User: How does this starting minibinder sit on its target, a DUF6602 domain-containing protein from Bacillota?

Target: MLRWVDVEKTFSKKCLQERFQMLEFVTGFIAWANHQSPQCDIIVCRKNFYRRQLAGDIFLVEPNDCIMVIEVKGNATLDDLTETIEKNKFFQLHDETKHIKLAMFAFKTRIGKQRLYKEFGYKYDRSTKGYIQERLPEEKTLDYFVCLHRESLNSSARDKQVFFLKDGQDRQFYVLDNHFPIMQNFSRLIQSLQN

Starting design: MKILSDEEIKERVEKFLKENPNATIEEFEKFVEEIKKRITLEQAQYAFSAYIMHVLINAPHEQKQERYRKARERAEKFLKELAKEEQ

Structure prediction before any mutation:
């Protein structure tokens, strides 16, 4: 029986591959010299890249051919987010991999709205009844967070689609939420990285 | 008037943004207003999200925050009013 997470990863790669014919989407490891990344759910690579098949659907690829890593979660937790941030920290420590963008793609999340926004630098301020944006330390960030949260199981829930995008110059996140469809915007982001 | 297909709205939005890379949110609103009787709420949501993402990707760094803030405010207002009309 396939694990739920494995089904989601396979589905995500298929959907992405159908949309982006000039890119390749593989599971595996990014390796260079005497270093190797943790396992990556989806490595987004340019076409005609060098790769080596390790086992089944798992590949070893070089960092120069990689533009993004996407970690896929069925139901994202704060621990999942922390683990992904640590993976980004690993990529940022090495000159060979610091150009690679790191995204988390979640189908849904257990993280409440205020807590999730806080993780991306949005602190709720009761006096203004709005969010104040703060800069985050680089080592506590990733580049993109996407959560597809279609209708909630309970119709009154406020679990909505959200997309956080980091601005690399200021370590600030922009947010698209509630009124804005996310998959088309995630596709638009990936398209912008192909160049 | 027939409702535009999803592909037709995508093509129109992409064409507008390509031809008007520096368009303000007011100019984009005018574009959406001209076709609003031919689009669904979901298609309008797509259009504004594409504009906001265009700003986030392409606007000069020093302009992004203010342009993003204004675009969100105006888009949310437009979509809220459009949603009332569909009820």
């Amino acid at each position: 029986m396939l694990r739920w997470v494995d089904v989601e990863k396979t589905f995500s790669k298929k959907c992405l591959q159908e949309r982006f014919q000039m890119l390749e989407f593989v599971t595996g490891f990014i390796a260079w010299a005497n270093h190797q990344s943790p396992q990556c759910d989806i490595i987004v690579c340019r076409k005609n890249f060098y790769r080596r098949q390790l086992a089944g659907d798992i590949f070893l690829v070089e960092p120069n051919d990689c533009i993004m890593v996407i970690e896929v979660k069925g139901n994202a937790t704060l621990d999942d987010l922390t683990e992904t941030i640590e993976k980004n920290k690993f990529f940022q420590l090495h000159d060979e991999t610091k150009h690679i963008k790191l995204a988390m793609f979640a189908f849904k999340t257990r993280i409440g709205k205020q807590r999730l926004y806080k993780e991306f630098g949005y602190k709720y301020d009761r006096s203004t009844k709005g969010y104040i944006q703060e800069r985050l330390p680089e080592e506590k960030t990733l580049d993109y967070f996407v959560c597809l949260h279609r209708e909630s199981l309970n119709s009154s829930a406020r679990d909505k689609q959200v997309f956080f995008l980091k601005d690399g110059q200021d370590r600030q996140f922009y947010v698209l939420d509630n009124h804005f469809p996310i998959m088309q915007n995630f596709s638009r982001l990936i398209q912008s990285l192909q160049n | 008037m027939k409702i535009l297909s999803d592909e037709e709205i995508k093509e129109r939005v992409e064409k507008f943004l390509k031809e008007n890379p520096n368009a303000t949110i007011e100019e984009f609103e005018k574009f959406v207003e001209e076709i609003k009787k031919r689009i669904t709420l979901e298609q309008a949501q797509y259009a504004f999200s594409a504009y906001i993402m265009h700003v986030l990707i392409n606007a000069p760094h020093e302009q992004k925050q203010e342009r993003y803030r204004k675009a969100r405010e105006r888009a949310e207002k437009f979509l809220k009013e459009l949603a009332k009309e569909e009820q």

Advisor: Mainly through helices 3 and 4. On helix 3, Ile52 and Met53 cover the target's hydrophobic Phe163, Leu165, Leu176 and Phe180. Helix 4 lies against the target strand carrying Tyr174 and Val175. Residues numbered above 87 are always the target's. All structures and outcomes here are computed predictions, not measurements.

User: What about methionine in place of Lys64, tryptophan in place of Gln65 and aspartate in place of Tyr68?

Advisor: This mutant ranks far worse. All three original helix 4 residues rest against target Tyr174, and without them no reliable binding position emerges.

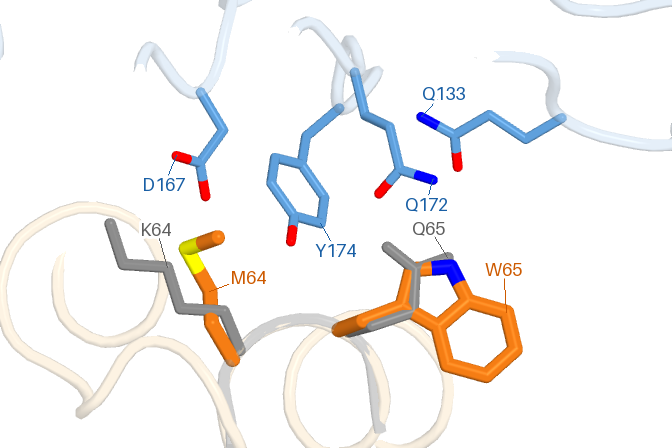
Trp65 and Met64 overlaid on the earlier pose near target Asp167 and Tyr174, with old side chains gray, new ones orange and target residues blue. Dashes in these pictures mark polar contacts in a single prediction; the discussion ignores those that don't recur across predictions.

User: And glutamine in place of Met53, tryptophan in place of Ile57 and phenylalanine in place of Lys64?

Advisor: They are predicted to destabilize the complex greatly. Met53 normally nestles against target Phe163 and Leu165, and Ile57 against Arg188 and Ser192. Added polarity or bulk may fit poorly there, but the mutant's placement is uncertain.

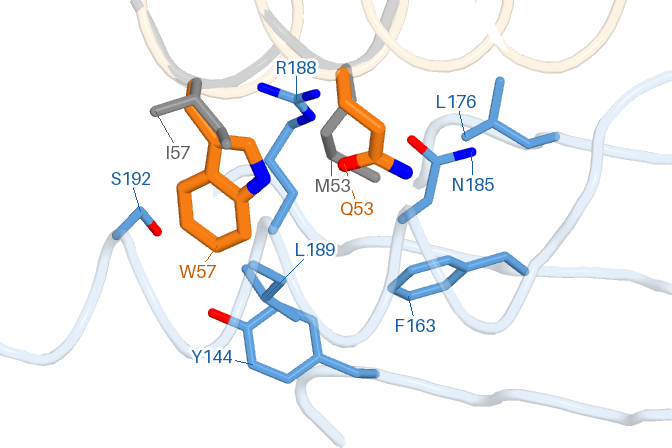
Gln53 and Trp57 overlaid on the earlier pose near target Phe163, Arg188 and Ser192.

User: Glutamate in place of Ser49, with leucine in place of both Ala50 and Glu76?

Advisor: The result is far inferior by the score, with no dependable pose. Ser49, on helix 3, originally touches target Phe180 and hydrogen-bonds to Asn185. Glutamate may crowd that spot, though the leucines could contribute.

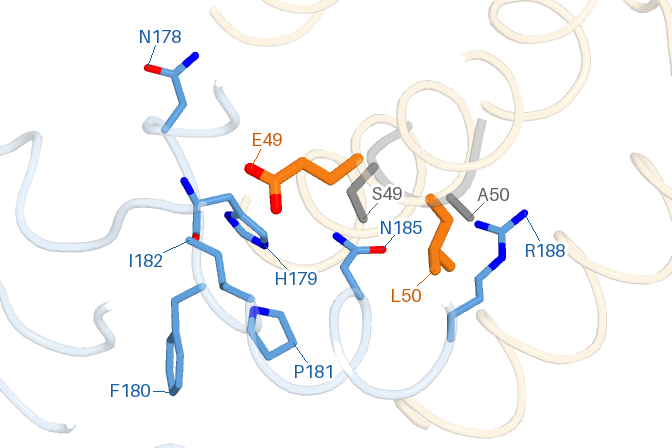
Glu49 and Leu50 near target Phe180, Asn185 and Arg188.

User: What does glutamine in place of Leu79 do?

Advisor: The ranking is essentially unchanged, so leucine stays. Either side chain only grazes target Phe180 from helix 4, suggesting there is little contact to lose.

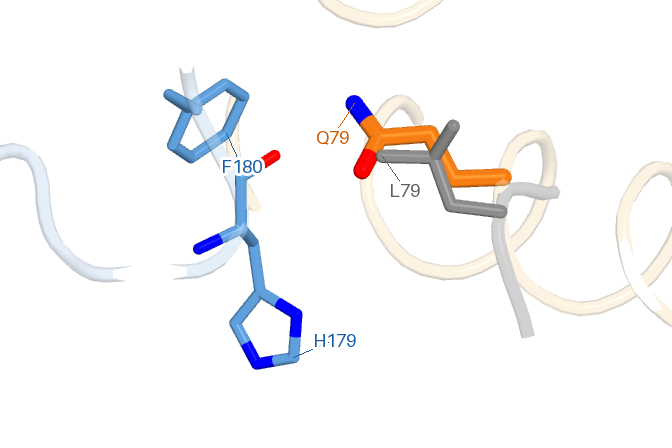
Gln79 near target His179 and Phe180.

User: Methionine in place of Ala75?

Advisor: It ranks about level and is not kept. Both residues meet target Phe180. Gains elsewhere, including Ser49 against target Pro181, may offset losses such as Ile52 against Leu176.

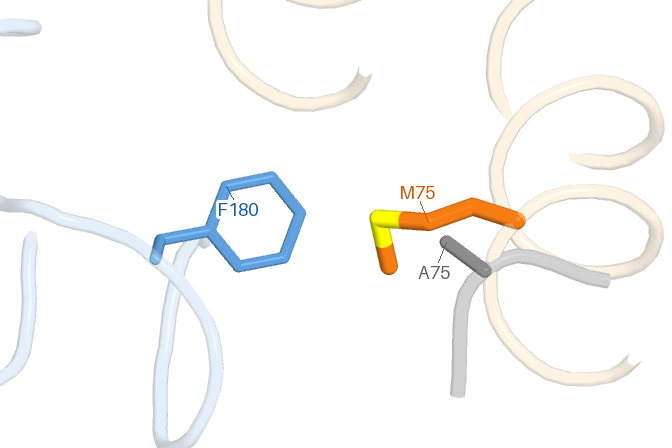
Met75 beside target Phe180.

User: How about lysine in place of Ser49, isoleucine in place of Leu56 and phenylalanine in place of Tyr68?

Advisor: Binding is predicted to weaken sharply, and the pose is unresolved. The mutant loses hydroxyls suited to hydrogen bonding with target Asn185 and the Val175 backbone, and reshapes a side chain facing Tyr174.

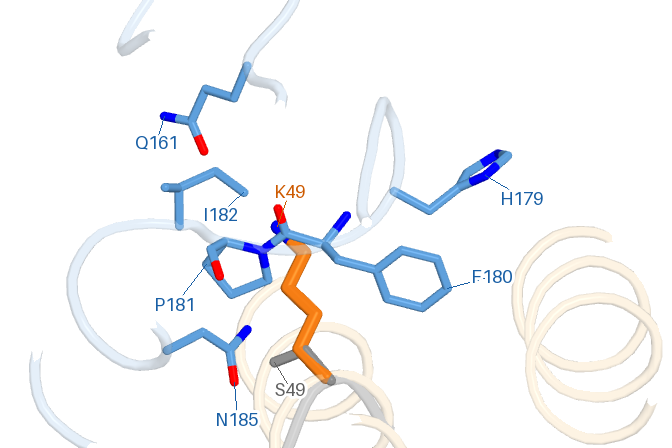
Lys49 overlaid on the earlier pose near target Phe180 and Asn185.

User: Arginine in place of both Glu14 and Gln65, with alanine in place of Ile57?

Advisor: That ranks worse. Target Arg188 loses its salt bridge to Glu14 on helix 1, and alanine gives up Ile57's packing against Arg188 and Ser192. A hydrogen bond from Arg65 to target Gln172 apparently cannot compensate.

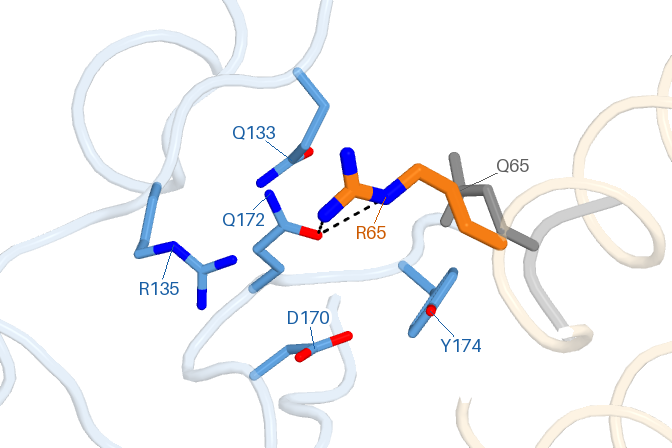
Arg65 near target Gln172 and Tyr174.

User: What about aspartate in place of Tyr68 alone?

Advisor: This mutation is predicted to impair binding severely, leaving no trustworthy pose. Tyr68 lies against target Tyr174 and Val175 and hydrogen-bonds to the latter's backbone. A short, charged aspartate probably supplies neither the surface nor the reach.

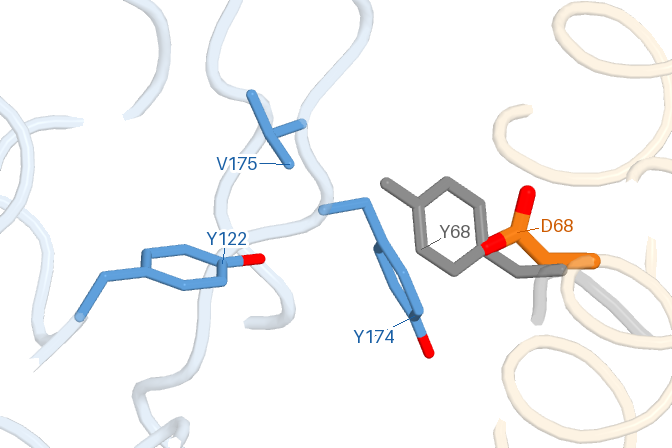
Asp68 near target Tyr122, Tyr174 and Val175.

User: Aspartate in place of Phe48, glutamate in place of Lys64 and asparagine in place of Arg72?

Advisor: The mutant ranks far worse and cannot be placed reliably. Arg72 normally holds the target's Val175 backbone and pairs with Asp177. Removing it while adding negative charge plausibly suits this acidic region badly.

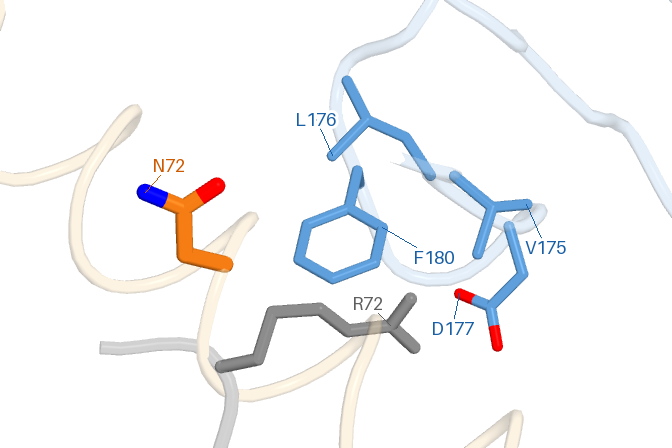
Asn72 near target Val175, Asp177 and Phe180.

User: And methionine in place of Leu56, lysine in place of Gln65 and phenylalanine in place of Glu76?

Advisor: This is inferior by the score. Met56 still meets target Tyr174, and Phe76 trades a like charge near Asp177 for contact with Phe180. However, Lys65 only brushes Tyr174, and Ile57 slips off Arg188.

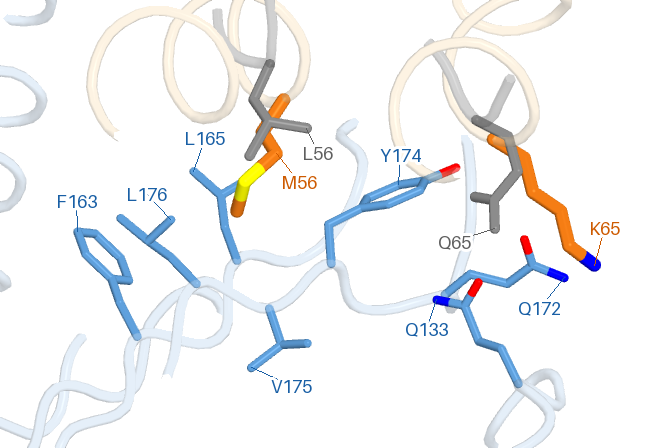
Met56 and Lys65 near target Leu165, Gln172 and Tyr174.

User: What happens with arginine in place of Ser49?

Advisor: It is predicted to destabilize the complex greatly, and no credible pose remains. Serine's niche beside target Phe180 and Asn185 seems too tight for a long, charged side chain, consistent with the glutamate and lysine mutants.

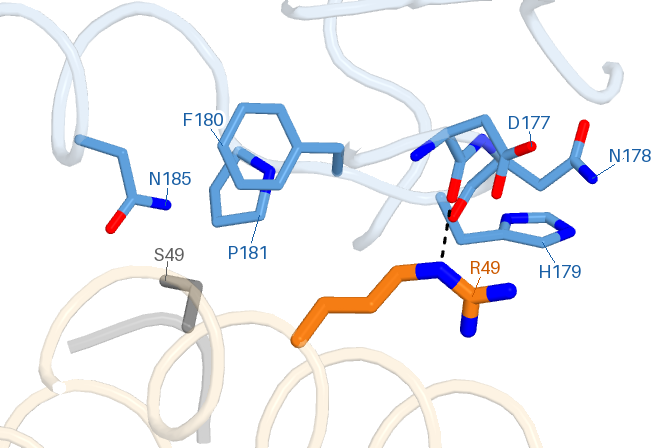
Arg49 near target Phe180, Pro181 and Asn185.

User: Glutamate in place of Ala50, aspartate in place of Glu76 and phenylalanine in place of Leu79?

Advisor: Together they are predicted to strengthen binding, and this mutant replaces the start as the best design so far. Glancing contacts become a salt bridge from Glu50 to target Arg188 and aromatic packing of Phe79 against Phe180. Asp76 makes no steady contact, perhaps easing repulsion from Asp177. Arg188 does lose contacts with Glu14, Tyr46 and Met53, and no single mutation can be credited.

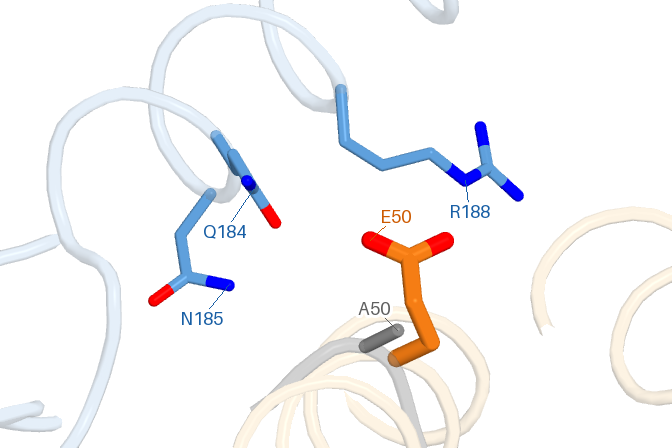
Glu50 near target Gln184, Asn185 and Arg188.

User: From there, asparagine in place of His61, leucine in place of Gln65 and glutamine in place of Tyr68?

Advisor: That ranks far worse, with no clear placement. It removes His61, which hydrogen-bonds to target Asp167 and Asp170, along with Gln65's bond to Gln133 and Tyr68's ring against Tyr174.

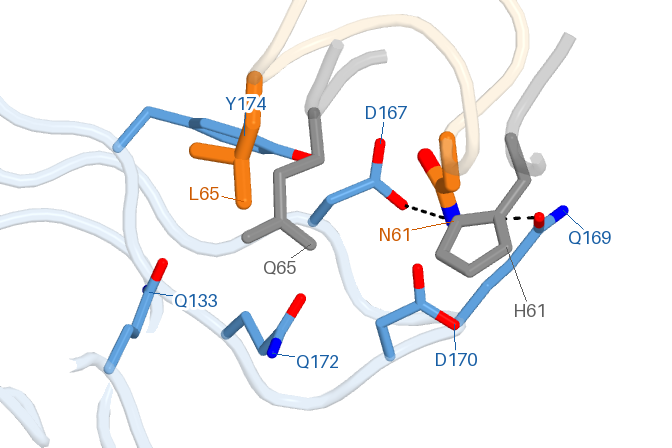
Asn61 and Leu65 near target Asp167, Asp170 and Tyr174.

User: Tryptophan in place of Glu50, glutamine in place of Ile57 and methionine in place of Tyr68?

Advisor: These are predicted to impair binding heavily. Target Arg188 loses both an acidic partner and a hydrophobic neighbour, and Tyr68 is gone again. With the pose uncertain, the new side chains' contacts are unknown.

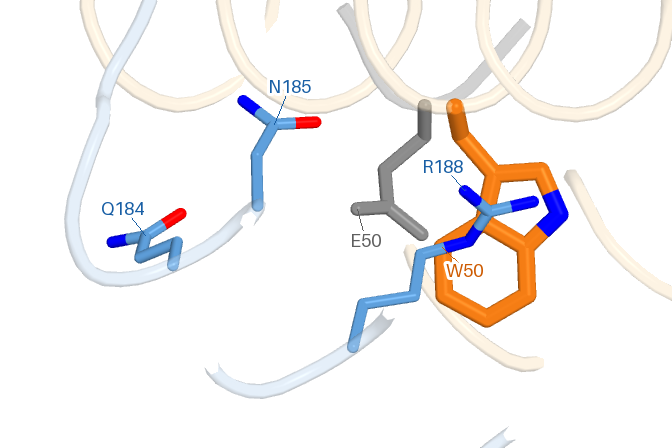
Trp50 near target Gln184, Asn185 and Arg188.

User: How about glycine in place of Ser49, methionine in place of Ile52 and proline in place of Gln65?

Advisor: This mutant is superior by the score, and all three mutations carry forward. Met52 keeps isoleucine's contacts with target Leu176 and Phe180, and Glu14 regains Arg188. Yet Gly49 and Pro65 only skim surfaces their predecessors held, so the contacts do not readily explain the gain.

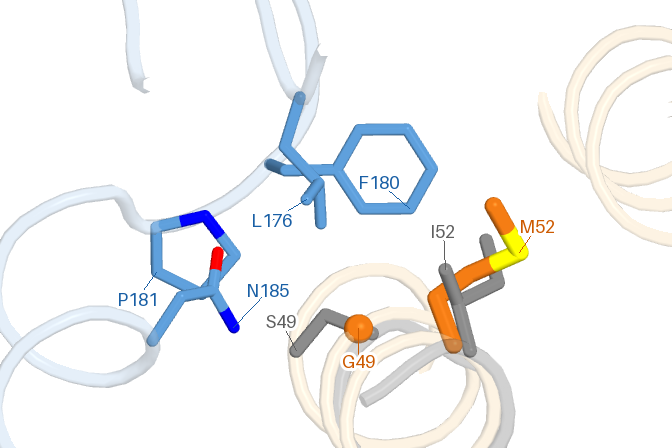
Gly49 and Met52 near target Leu176, Phe180 and Asn185.

User: And glutamate in place of Gln45?

Advisor: It is predicted to stabilize the complex and is kept. On helix 3, glutamine's hydrogen bond to target Arg158 becomes a salt bridge, and packing against His179 gains a hydrogen bond. A similar shape with negative charge probably complements this patch. Leu56 also reaches target Leu165.

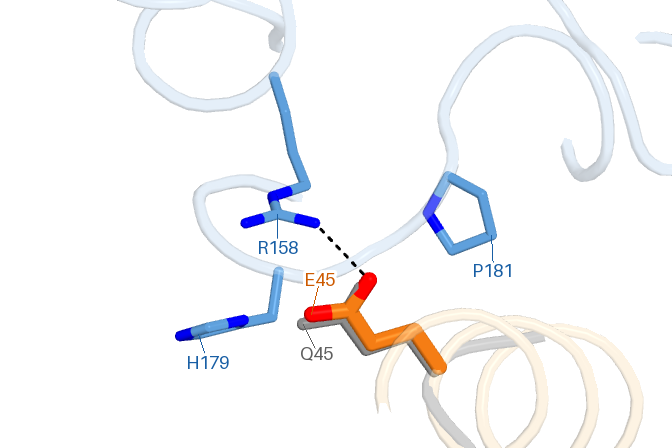
Glu45 near target Arg158, His179 and Pro181.

User: Which design is best overall?

Advisor: The one carrying Glu45, Gly49, Glu50, Met52, Pro65, Asp76 and Phe79, which ranks far better than the start.

Final design: MKILSDEEIKERVEKFLKENPNATIEEFEKFVEEIKKRITLEQAEYAFGEYMMHVLINAPHEQKPERYRKARERADKFFKELAKEEQ

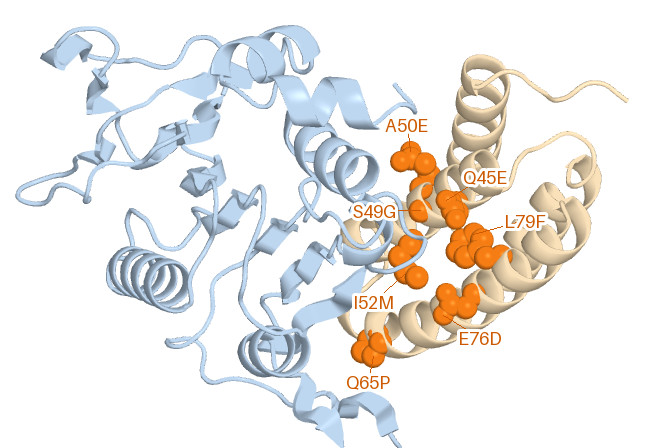
The final complex, with the target pale blue, the binder pale orange and side chains that differ from the start as orange spheres.

User: What does this target want from a binder?

Advisor: The predictions favor a hydrophobic centre edged with matching charges. Binder positions 52, 53, 56 and 79 supply nonpolar side chains for target Phe163, Leu165, Tyr174, Leu176 and Phe180. Glutamate at 45 pairs with Arg158, and those at 14 and 50 with Arg188, which Ile57 also supports. Tyr68 and Arg72 hold the Val175 backbone, while His61, Lys64 and Arg72 meet the target's aspartates.

They also favor keeping position 49 small and retaining Tyr68. The clearest things to avoid are arginine at 49 and aspartate at 68. Polar residues at 53 or 57 and loss of positive charge at 64 or 72 look risky too, though that evidence comes only from combined mutations.